The starting design was a 68-residue minibinder with two helices, directed against a fibronectin type-III domain of human Tenascin-N. It could not be placed on the target with any certainty.

Target sequence: SPTNVVTDRVTEDTATVSWDPVQAVIDKYVVRYTSADGDTKEMAVHKDESSTVLTGLKPGEAYKVYVWAERGNQGSKKADTNALTEID

Starting binder sequence: QQQQHQQSKLTPRQIRQIMRNLRRGVRRYRRRIKAAGGKEARRLRREMRRKVRRHLRKLRAFLAEQQQ

The predicted pose of the binder on its target:
Amino acid sequence: SPTNVVTDRVTEDTATVSWDPVQAVIDKYVVRYTSADGDTKEMAVHKDESSTVLTGLKPGEAYKVYVWAERGNQGSKKADTNALTEID
Amino acid sequence: QQQQHQQSKLTPRQIRQIMRNLRRGVRRYRRRIKAAGGKEARRLRREMRRKVRRHLRKLRAFLAEQQQ
């Protein structure tokens, strides 16, 4: 699974998520993020990337962020972190 | 295999970033308050204080969960 998942450059509606790449052969990473009120979104990230930017976030809101790798039908264990967006 | 769940913790760097961002938000409010003056300034100050309190409450909740 990805390690050292962190958020950085957090604004009121965006956040950058980064991680250390996995050592195994994979097809892609998946990032899932859920707001405190339950809205959940996912995005796929190319296997050669180790960061992405989340957009469309609600201001002043807590998010739980999960990152994992996929190969075929199999997914790695999820790593997670938190983000707290800026007030507007 | 030796796959382990990554512990969900805010790092010291993330905490510093959250505080820096909050201070920037407060500075934006302070400029608006100075520009508005009077009754509107008082309203904006109350709004700012409410948002800051809510924001810090959420941060403290994260920290409480990870320090048990």
């Amino acid at each position: 699974s990805p390690t050292n998942v962190v958020t950085d450059r957090v604004t009121e509606d965006t956040a950058t998520v980064s991680w250390d790449p996995v050592q195994a052969v994979i097809d892609k990473y998946v990032v899932r993020y859920t707001s405190a009120d339950g809205d959940t979104k996912e995005m796929a990230v190319h296997k050669d990337e180790s960061s992405t930017v989340l957009t469309g976030l609600k201001p002043g809101e807590a998010y739980k962020v999960y990152v994992w790798a996929e190969r075929g039908n199999q997914g790695s264990k999820k790593a997670d972190t938190n983000a707290l967006t800026e007030i507007d | 295999q030796q796959q382990q769940h990554q512990q969900s913790k805010l790092t010291p760097r993330q905490i510093r970033q959250i505080m820096r961002n909050l201070r920037r938000g407060v500075r934006r409010y302070r400029r608006r308050i100075k520009a508005a003056g009077g009754k509107e300034a008082r309203r904006l100050r109350r709004e700012m204080r409410r948002k800051v309190r809510r924001h810090l409450r959420k941060l403290r909740a994260f920290l409480a969960e990870q320090q048990q």

All structures and binding effects were computed, and none was measured. Each variant was made from the best binder up to that point, called the reference, and compared with it.

## Variant 1

Following K51->M in the binder's second helix, the complex showed impaired predicted binding. Neither the lysine nor the methionine version had a reliable pose, so contacts could not explain the decline. The starting design remained the reference.

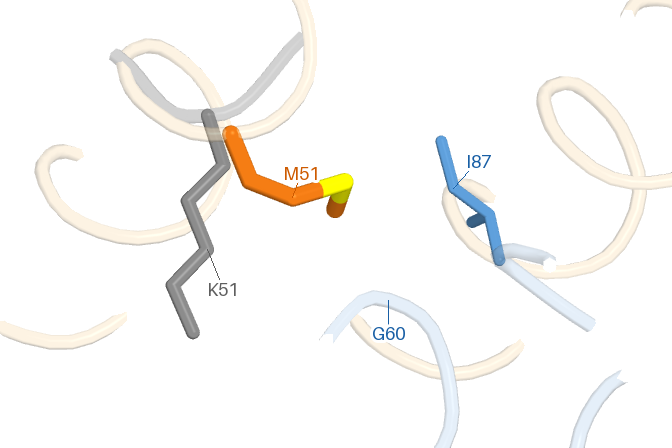
K51->M near target G60 and I87, with the old binder laid onto the new pose, the old side chain gray, the new one orange and target residues blue. The close-ups each come from a single predicted structure, whose polar contacts are dashed; some don't hold up in repeat predictions, and the text doesn't count them.

## Variant 2

Q6->A + L10->Y + F62->L was predicted to make the binder inferior to the reference. Two replacements lay in the N-terminal loop and the third in helix 2. Placement on the target stayed uncertain, leaving the cause unknown.

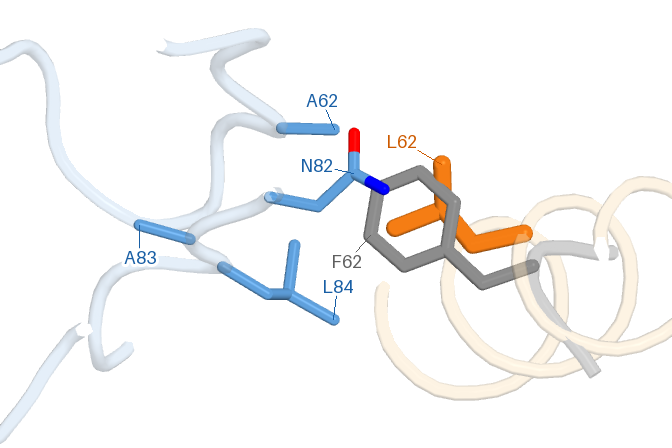
F62->L beside target A62, N82, A83 and L84.

## Variant 3

For Q7->K + N21->K, the computed binding outlook was negative. The lysines added positive charge to the binder's loop and helix 1, but no dependable interface emerged to interpret.

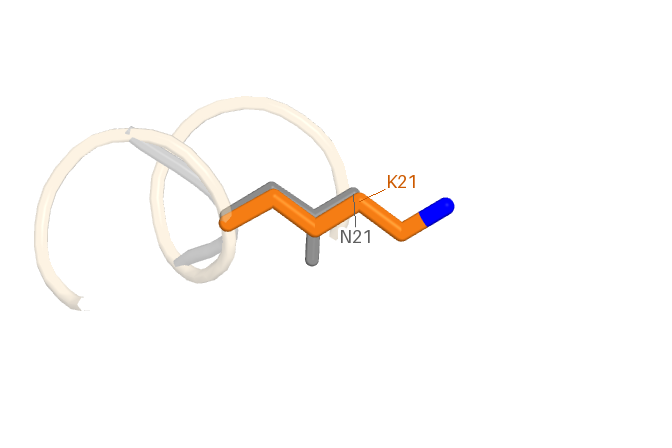
N21->K, with the old binder laid onto the new pose and no target residue near enough to draw.

## Variant 4

The H55->Q + F62->M change seemed to help greatly in the prediction. The binder now adopted a defined pose, with both helix 2 replacements at the interface. Q55 lay against target G60, L84 and I87 and hydrogen-bonded to the backbone of target T85, while M62 rested on target N82.

Flexible side chains may have fitted this surface better than the original rings, although neither replacement was tested alone. This variant became the reference.

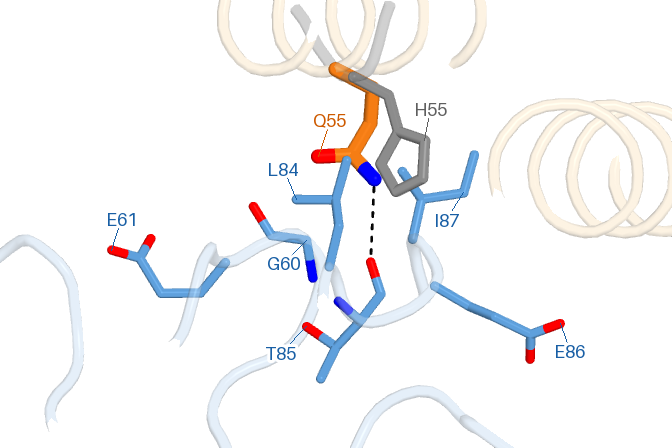
H55->Q among target G60, E61 and L84 through I87.

## Variant 5

The modelled effect of L22->F was strongly unfavorable for binding. Neither residue at this helix 1 position touched the target consistently, and binder E65 even gained a salt bridge to target K64. The contacts did not explain the loss, though the larger ring may have disturbed the binder's own packing.

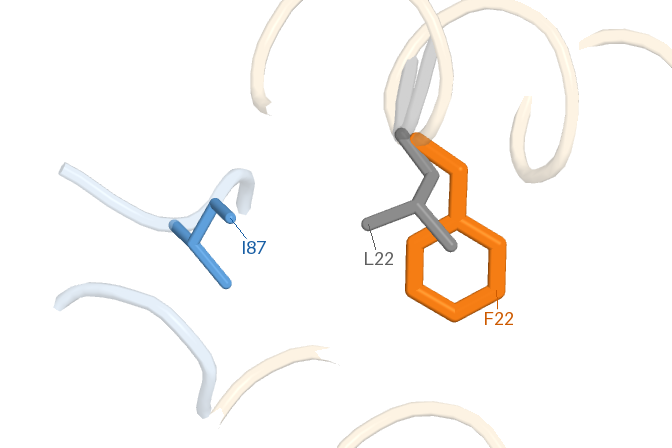
L22->F shown with target I87.

## Variant 6

Relative to the reference, Q7->P + I18->V lowered predicted affinity. In the binder's loop, Q7 had hydrogen-bonded to target K64, whereas proline, which has no polar side-chain group, only grazed target D80. In helix 1, V18 kept the isoleucine's contact with target L84. Either the lost bond or the smaller hydrophobic side chain could have been responsible.

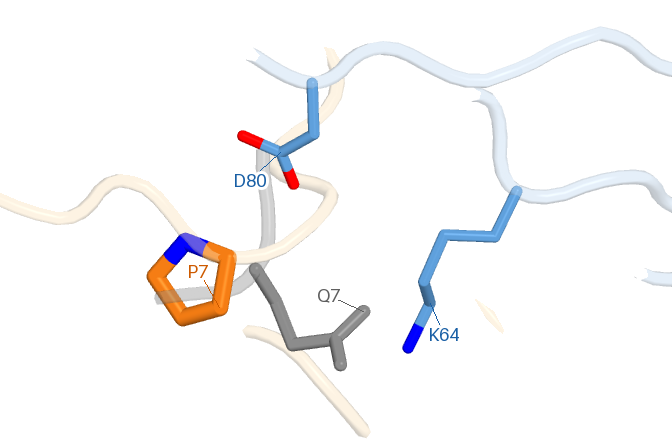
Q7->P near target K64 and D80.

## Variant 7

Following Q6->R + S8->Y + K51->L, modelled binding was severely impaired and the pose became uncertain. In the binder's loop, Q6 had brushed target D80, and S8 had rested against it and formed a backbone hydrogen bond. Binder K51 had lain against target I87 and paired with target D88. Leucine cannot form that salt bridge, which may have contributed alongside the bulkier loop.

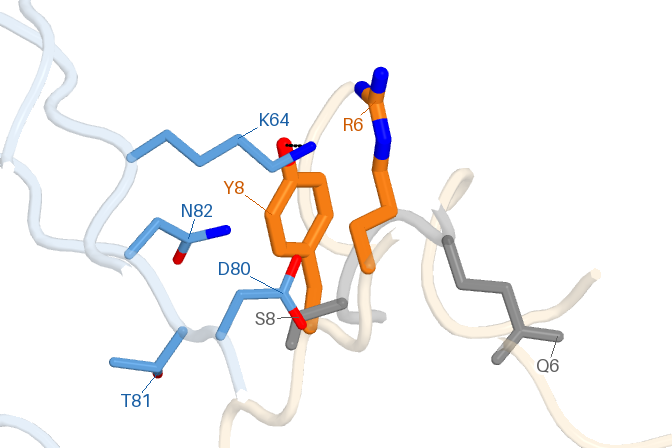
S8->Y and Q6->R with target K64, D80, T81 and N82.

## Variant 8

In terms of predicted binding, K58->L made the binder superior to the reference. The helix 2 lysine had formed a salt bridge with target E61, bonded to the backbone of target G60 and touched target L84. Leucine gave up the polar links and packed against target A62 and L84, suggesting that this small nonpolar patch preferred a hydrophobic partner.

Elsewhere, binder Q17 gained a hydrogen bond to target D8, binder R54 gained one to the target G60 backbone, and binder M62 reached target L84. The replacement was carried forward.

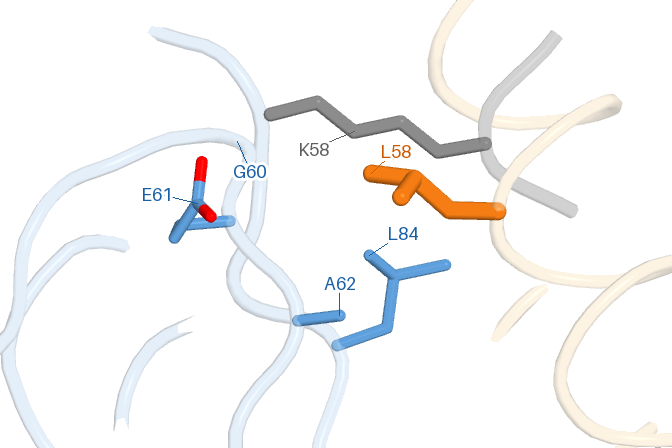
K58->L beside target G60, E61, A62 and L84.

## Variant 9

The computed binding outlook for R54->K was neutral. Lysine preserved the salt bridge from helix 2 to target E61 but lost the hydrogen bond to the target G60 backbone. Binder S8 and L58 gained packing against target D80 and E61, respectively. Either basic residue appeared adequate, and the reference was unchanged.

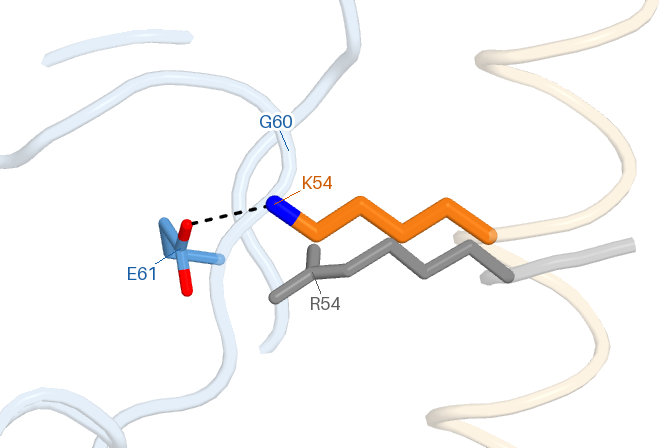
R54->K next to target G60 and E61.

## Variant 10

The N21->G + R24->W + L58->Q change was predicted to hurt badly, and no reliable pose remained. In helix 1, N21 had bonded to the target V10 backbone and touched target E86, with which binder R24 had formed a salt bridge. Binder L58 had covered target A62 and L84. Helix-weakening glycine, the lost charge and a polar group on a nonpolar patch were all plausible causes.

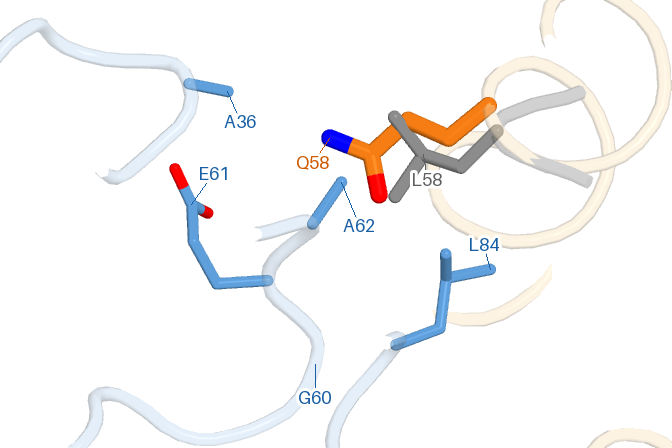
L58->Q with target G60, E61, A62 and L84.

## Variant 11

The computed effect of R13->K + Q14->N + Q55->M was highly unfavorable, and the binder lost its defined placement. In helix 1, R13 had paired with target D8, and Q14 had hydrogen-bonded to target T7 and T81. The shorter replacements may have lacked the reach, and methionine could not reproduce the bond from binder Q55 to the target T85 backbone. Their effects could not be separated.

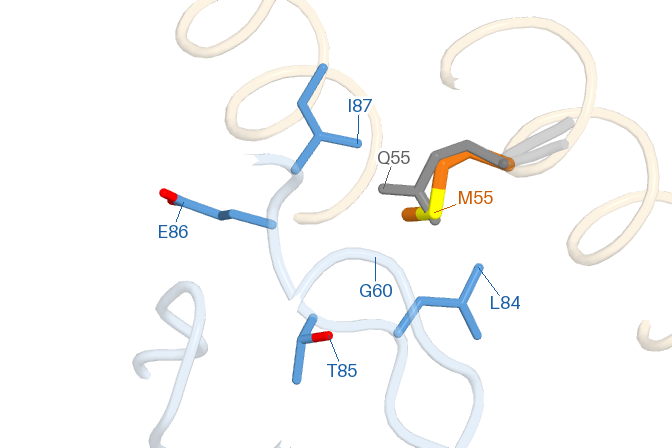
Q55->M among target G60 and L84 through I87.

## Variant 12

With the reference as the baseline, R13->Y + R54->K + L59->F raised predicted affinity. Y13 exchanged the salt bridge to target D8 for a hydrogen bond and packing on the same residue. K54 kept its pairing with target E61 but not the bond to target G60, and F59 in helix 2 only skimmed target L84, as leucine had. Binder L58 gained contact with target E61, while binder Q17 lost its bond to target D8.

Because R54->K alone had been neutral, the gain probably involved Y13, F59 or both. All three replacements entered the reference.

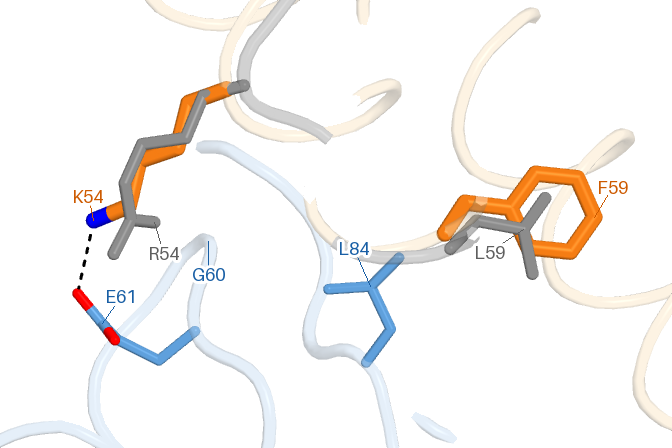
R54->K and L59->F with target G60, E61 and L84.

## Variant 13

Following K54->R + Q55->R + F59->I, the complex showed greatly impaired predicted binding and no trustworthy pose. Arginine had already been tolerated at binder position 54, opposite target E61, and binder F59 had made only a marginal contact. Q55->R was therefore the likeliest cause, though not isolated. A long, charged side chain may not have fitted where glutamine had nestled against target L84 and I87 and bonded to the target T85 backbone.

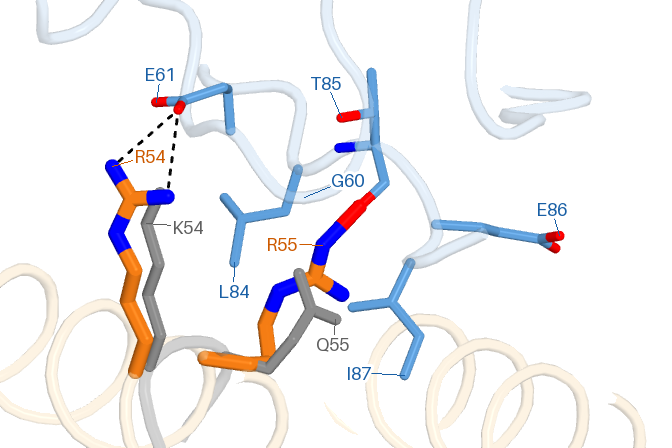
Q55->R and K54->R near target G60, E61 and L84 through I87.

## Variant 14

Q14->A + R24->V + R28->E, all in helix 1, made the binder far inferior to the reference in the prediction, with no settled placement. Q14 had touched target V6 and bonded to target T7 and T81, R24 had paired with target E86, and R28 had bonded to the target I87 backbone. The replacements removed these hydrogen-bond donors together, and the new glutamate may also have been repelled by target E86 and D88.

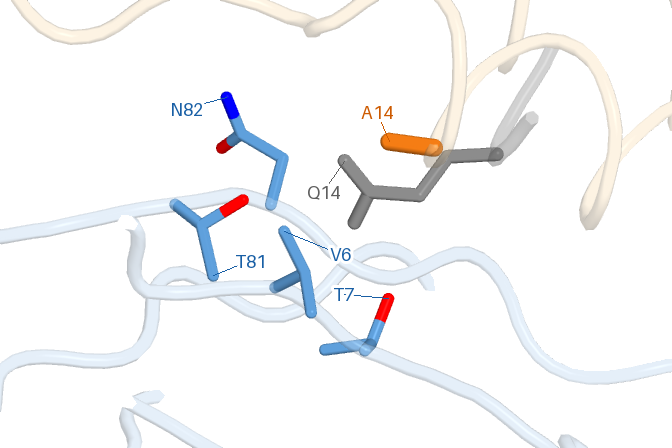
Q14->A with target V6, T7, T81 and N82.

## Variant 15

For Q17->F, the modelled binding outlook was negative. This helix 1 glutamine had packed against target D8 and V10 and hydrogen-bonded to the backbone of target R9 and V10. Phenylalanine lay across target T7, D8 and V10 but could form neither bond. Wider packing apparently did not compensate, nor did a new bond from binder S8 to target N82.

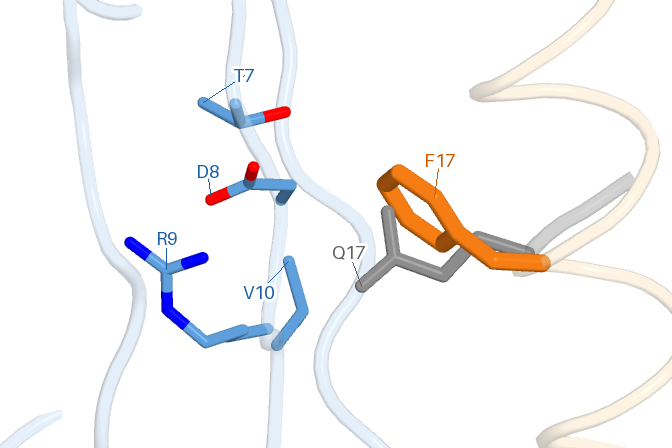
Q17->F beside target T7, D8, R9 and V10.

## Variant 16

The Q17->L + L58->T + E65->H change seemed to hurt predicted binding. L17 retained only the contact with target V10, and T58 only that with target L84. Near the end of helix 2, H65 lost the glutamate's faint contacts with target K64 and N82. Binder M62 also left target A62, although binder S8 gained packing on target D80. The thinner interface overall probably explained the decline.

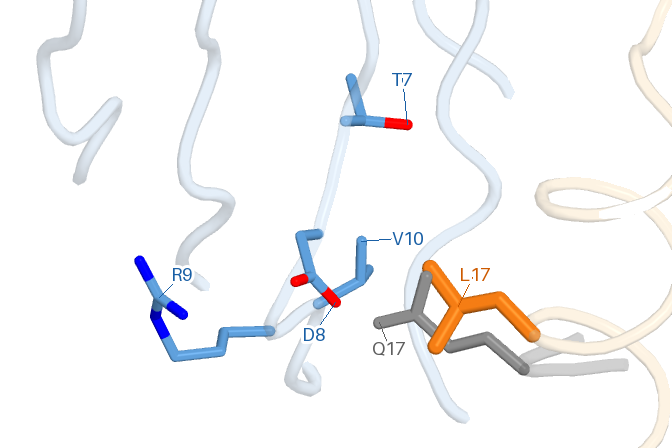
Q17->L near target T7 through V10.

## Variant 17

The predicted effect of L58->R was strongly unfavorable for binding. Arginine kept the packing against target E61, A62 and L84 and added a salt bridge to that glutamate, so the contacts alone did not account for the result. A charge beside the nonpolar patch may have been costly, consistent with leucine's earlier advantage over lysine.

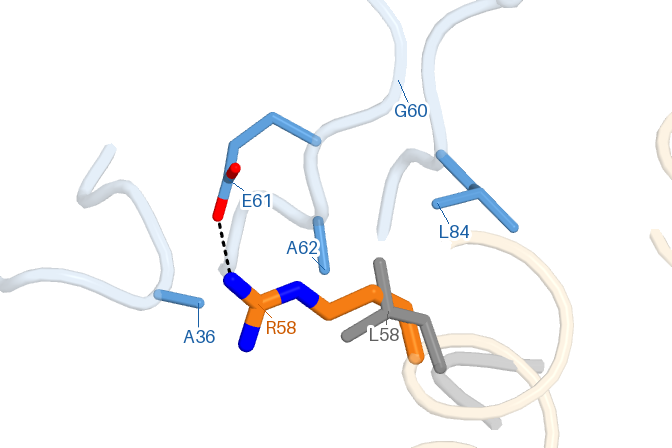
L58->R among target G60, E61, A62 and L84.

## Variant 18

Against the reference, Q17->V lowered computed affinity. Valine made no lasting contact with the target, giving up the glutamine's packing and its bonds to the backbone of target R9 and V10. As with phenylalanine and leucine, the absence of a long polar side chain was a likely reason.

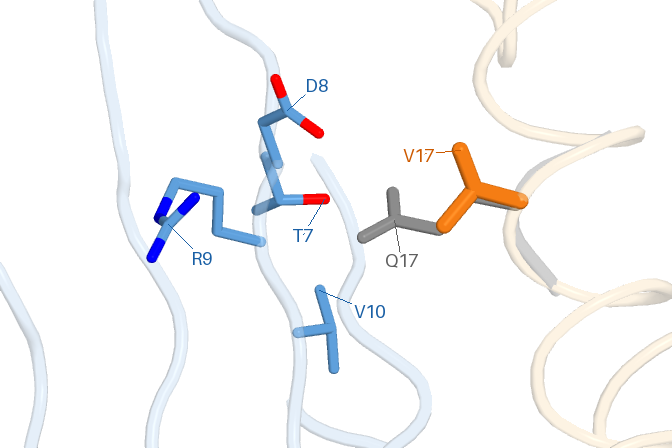
Q17->V shown with target T7 through V10.

## The best design and what the target favored

Variant 12 was the best design, with a confidently modelled interface and far better predicted binding than the start. It carried R13->Y + R54->K + H55->Q + K58->L + L59->F + F62->M.

Final binder sequence: QQQQHQQSKLTPYQIRQIMRNLRRGVRRYRRRIKAAGGKEARRLRREMRRKVRKQLRLFRAMLAEQQQ

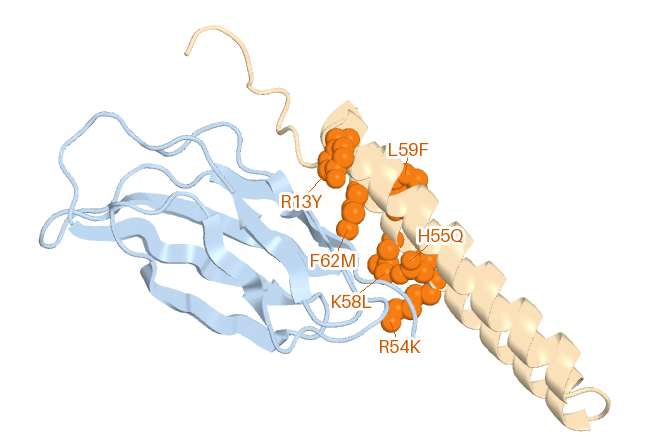
The whole final complex, with the target pale blue, the binder pale orange and side chains that differ from the start as orange spheres.

The predictions favored uncharged packing around target A62 and L84, supplied by binder I18, L58 and M62, with the clearest evidence for leucine at 58. They also favored amide side chains that reached the target backbone, namely binder Q17 at target R9 and V10, and binder Q55 at target T85. Single replacements supported Q17, whereas Q55 was varied only in combinations.

Binder Y13, Q14, N21 and R28 added hydrogen bonds, and binder Y29 rested against target I87. Basic residues at binder positions 24, 51 and 54 met target E86, D88 and E61, respectively, with lysine or arginine serving about equally at 54.

The predictions disfavored nonpolar residues at binder position 17, positive charge at 58 and phenylalanine at 22. Combinations that replaced binder Q14, R24 or Q55 also fared very poorly. An added salt bridge or broader packing did not by itself ensure better predicted binding.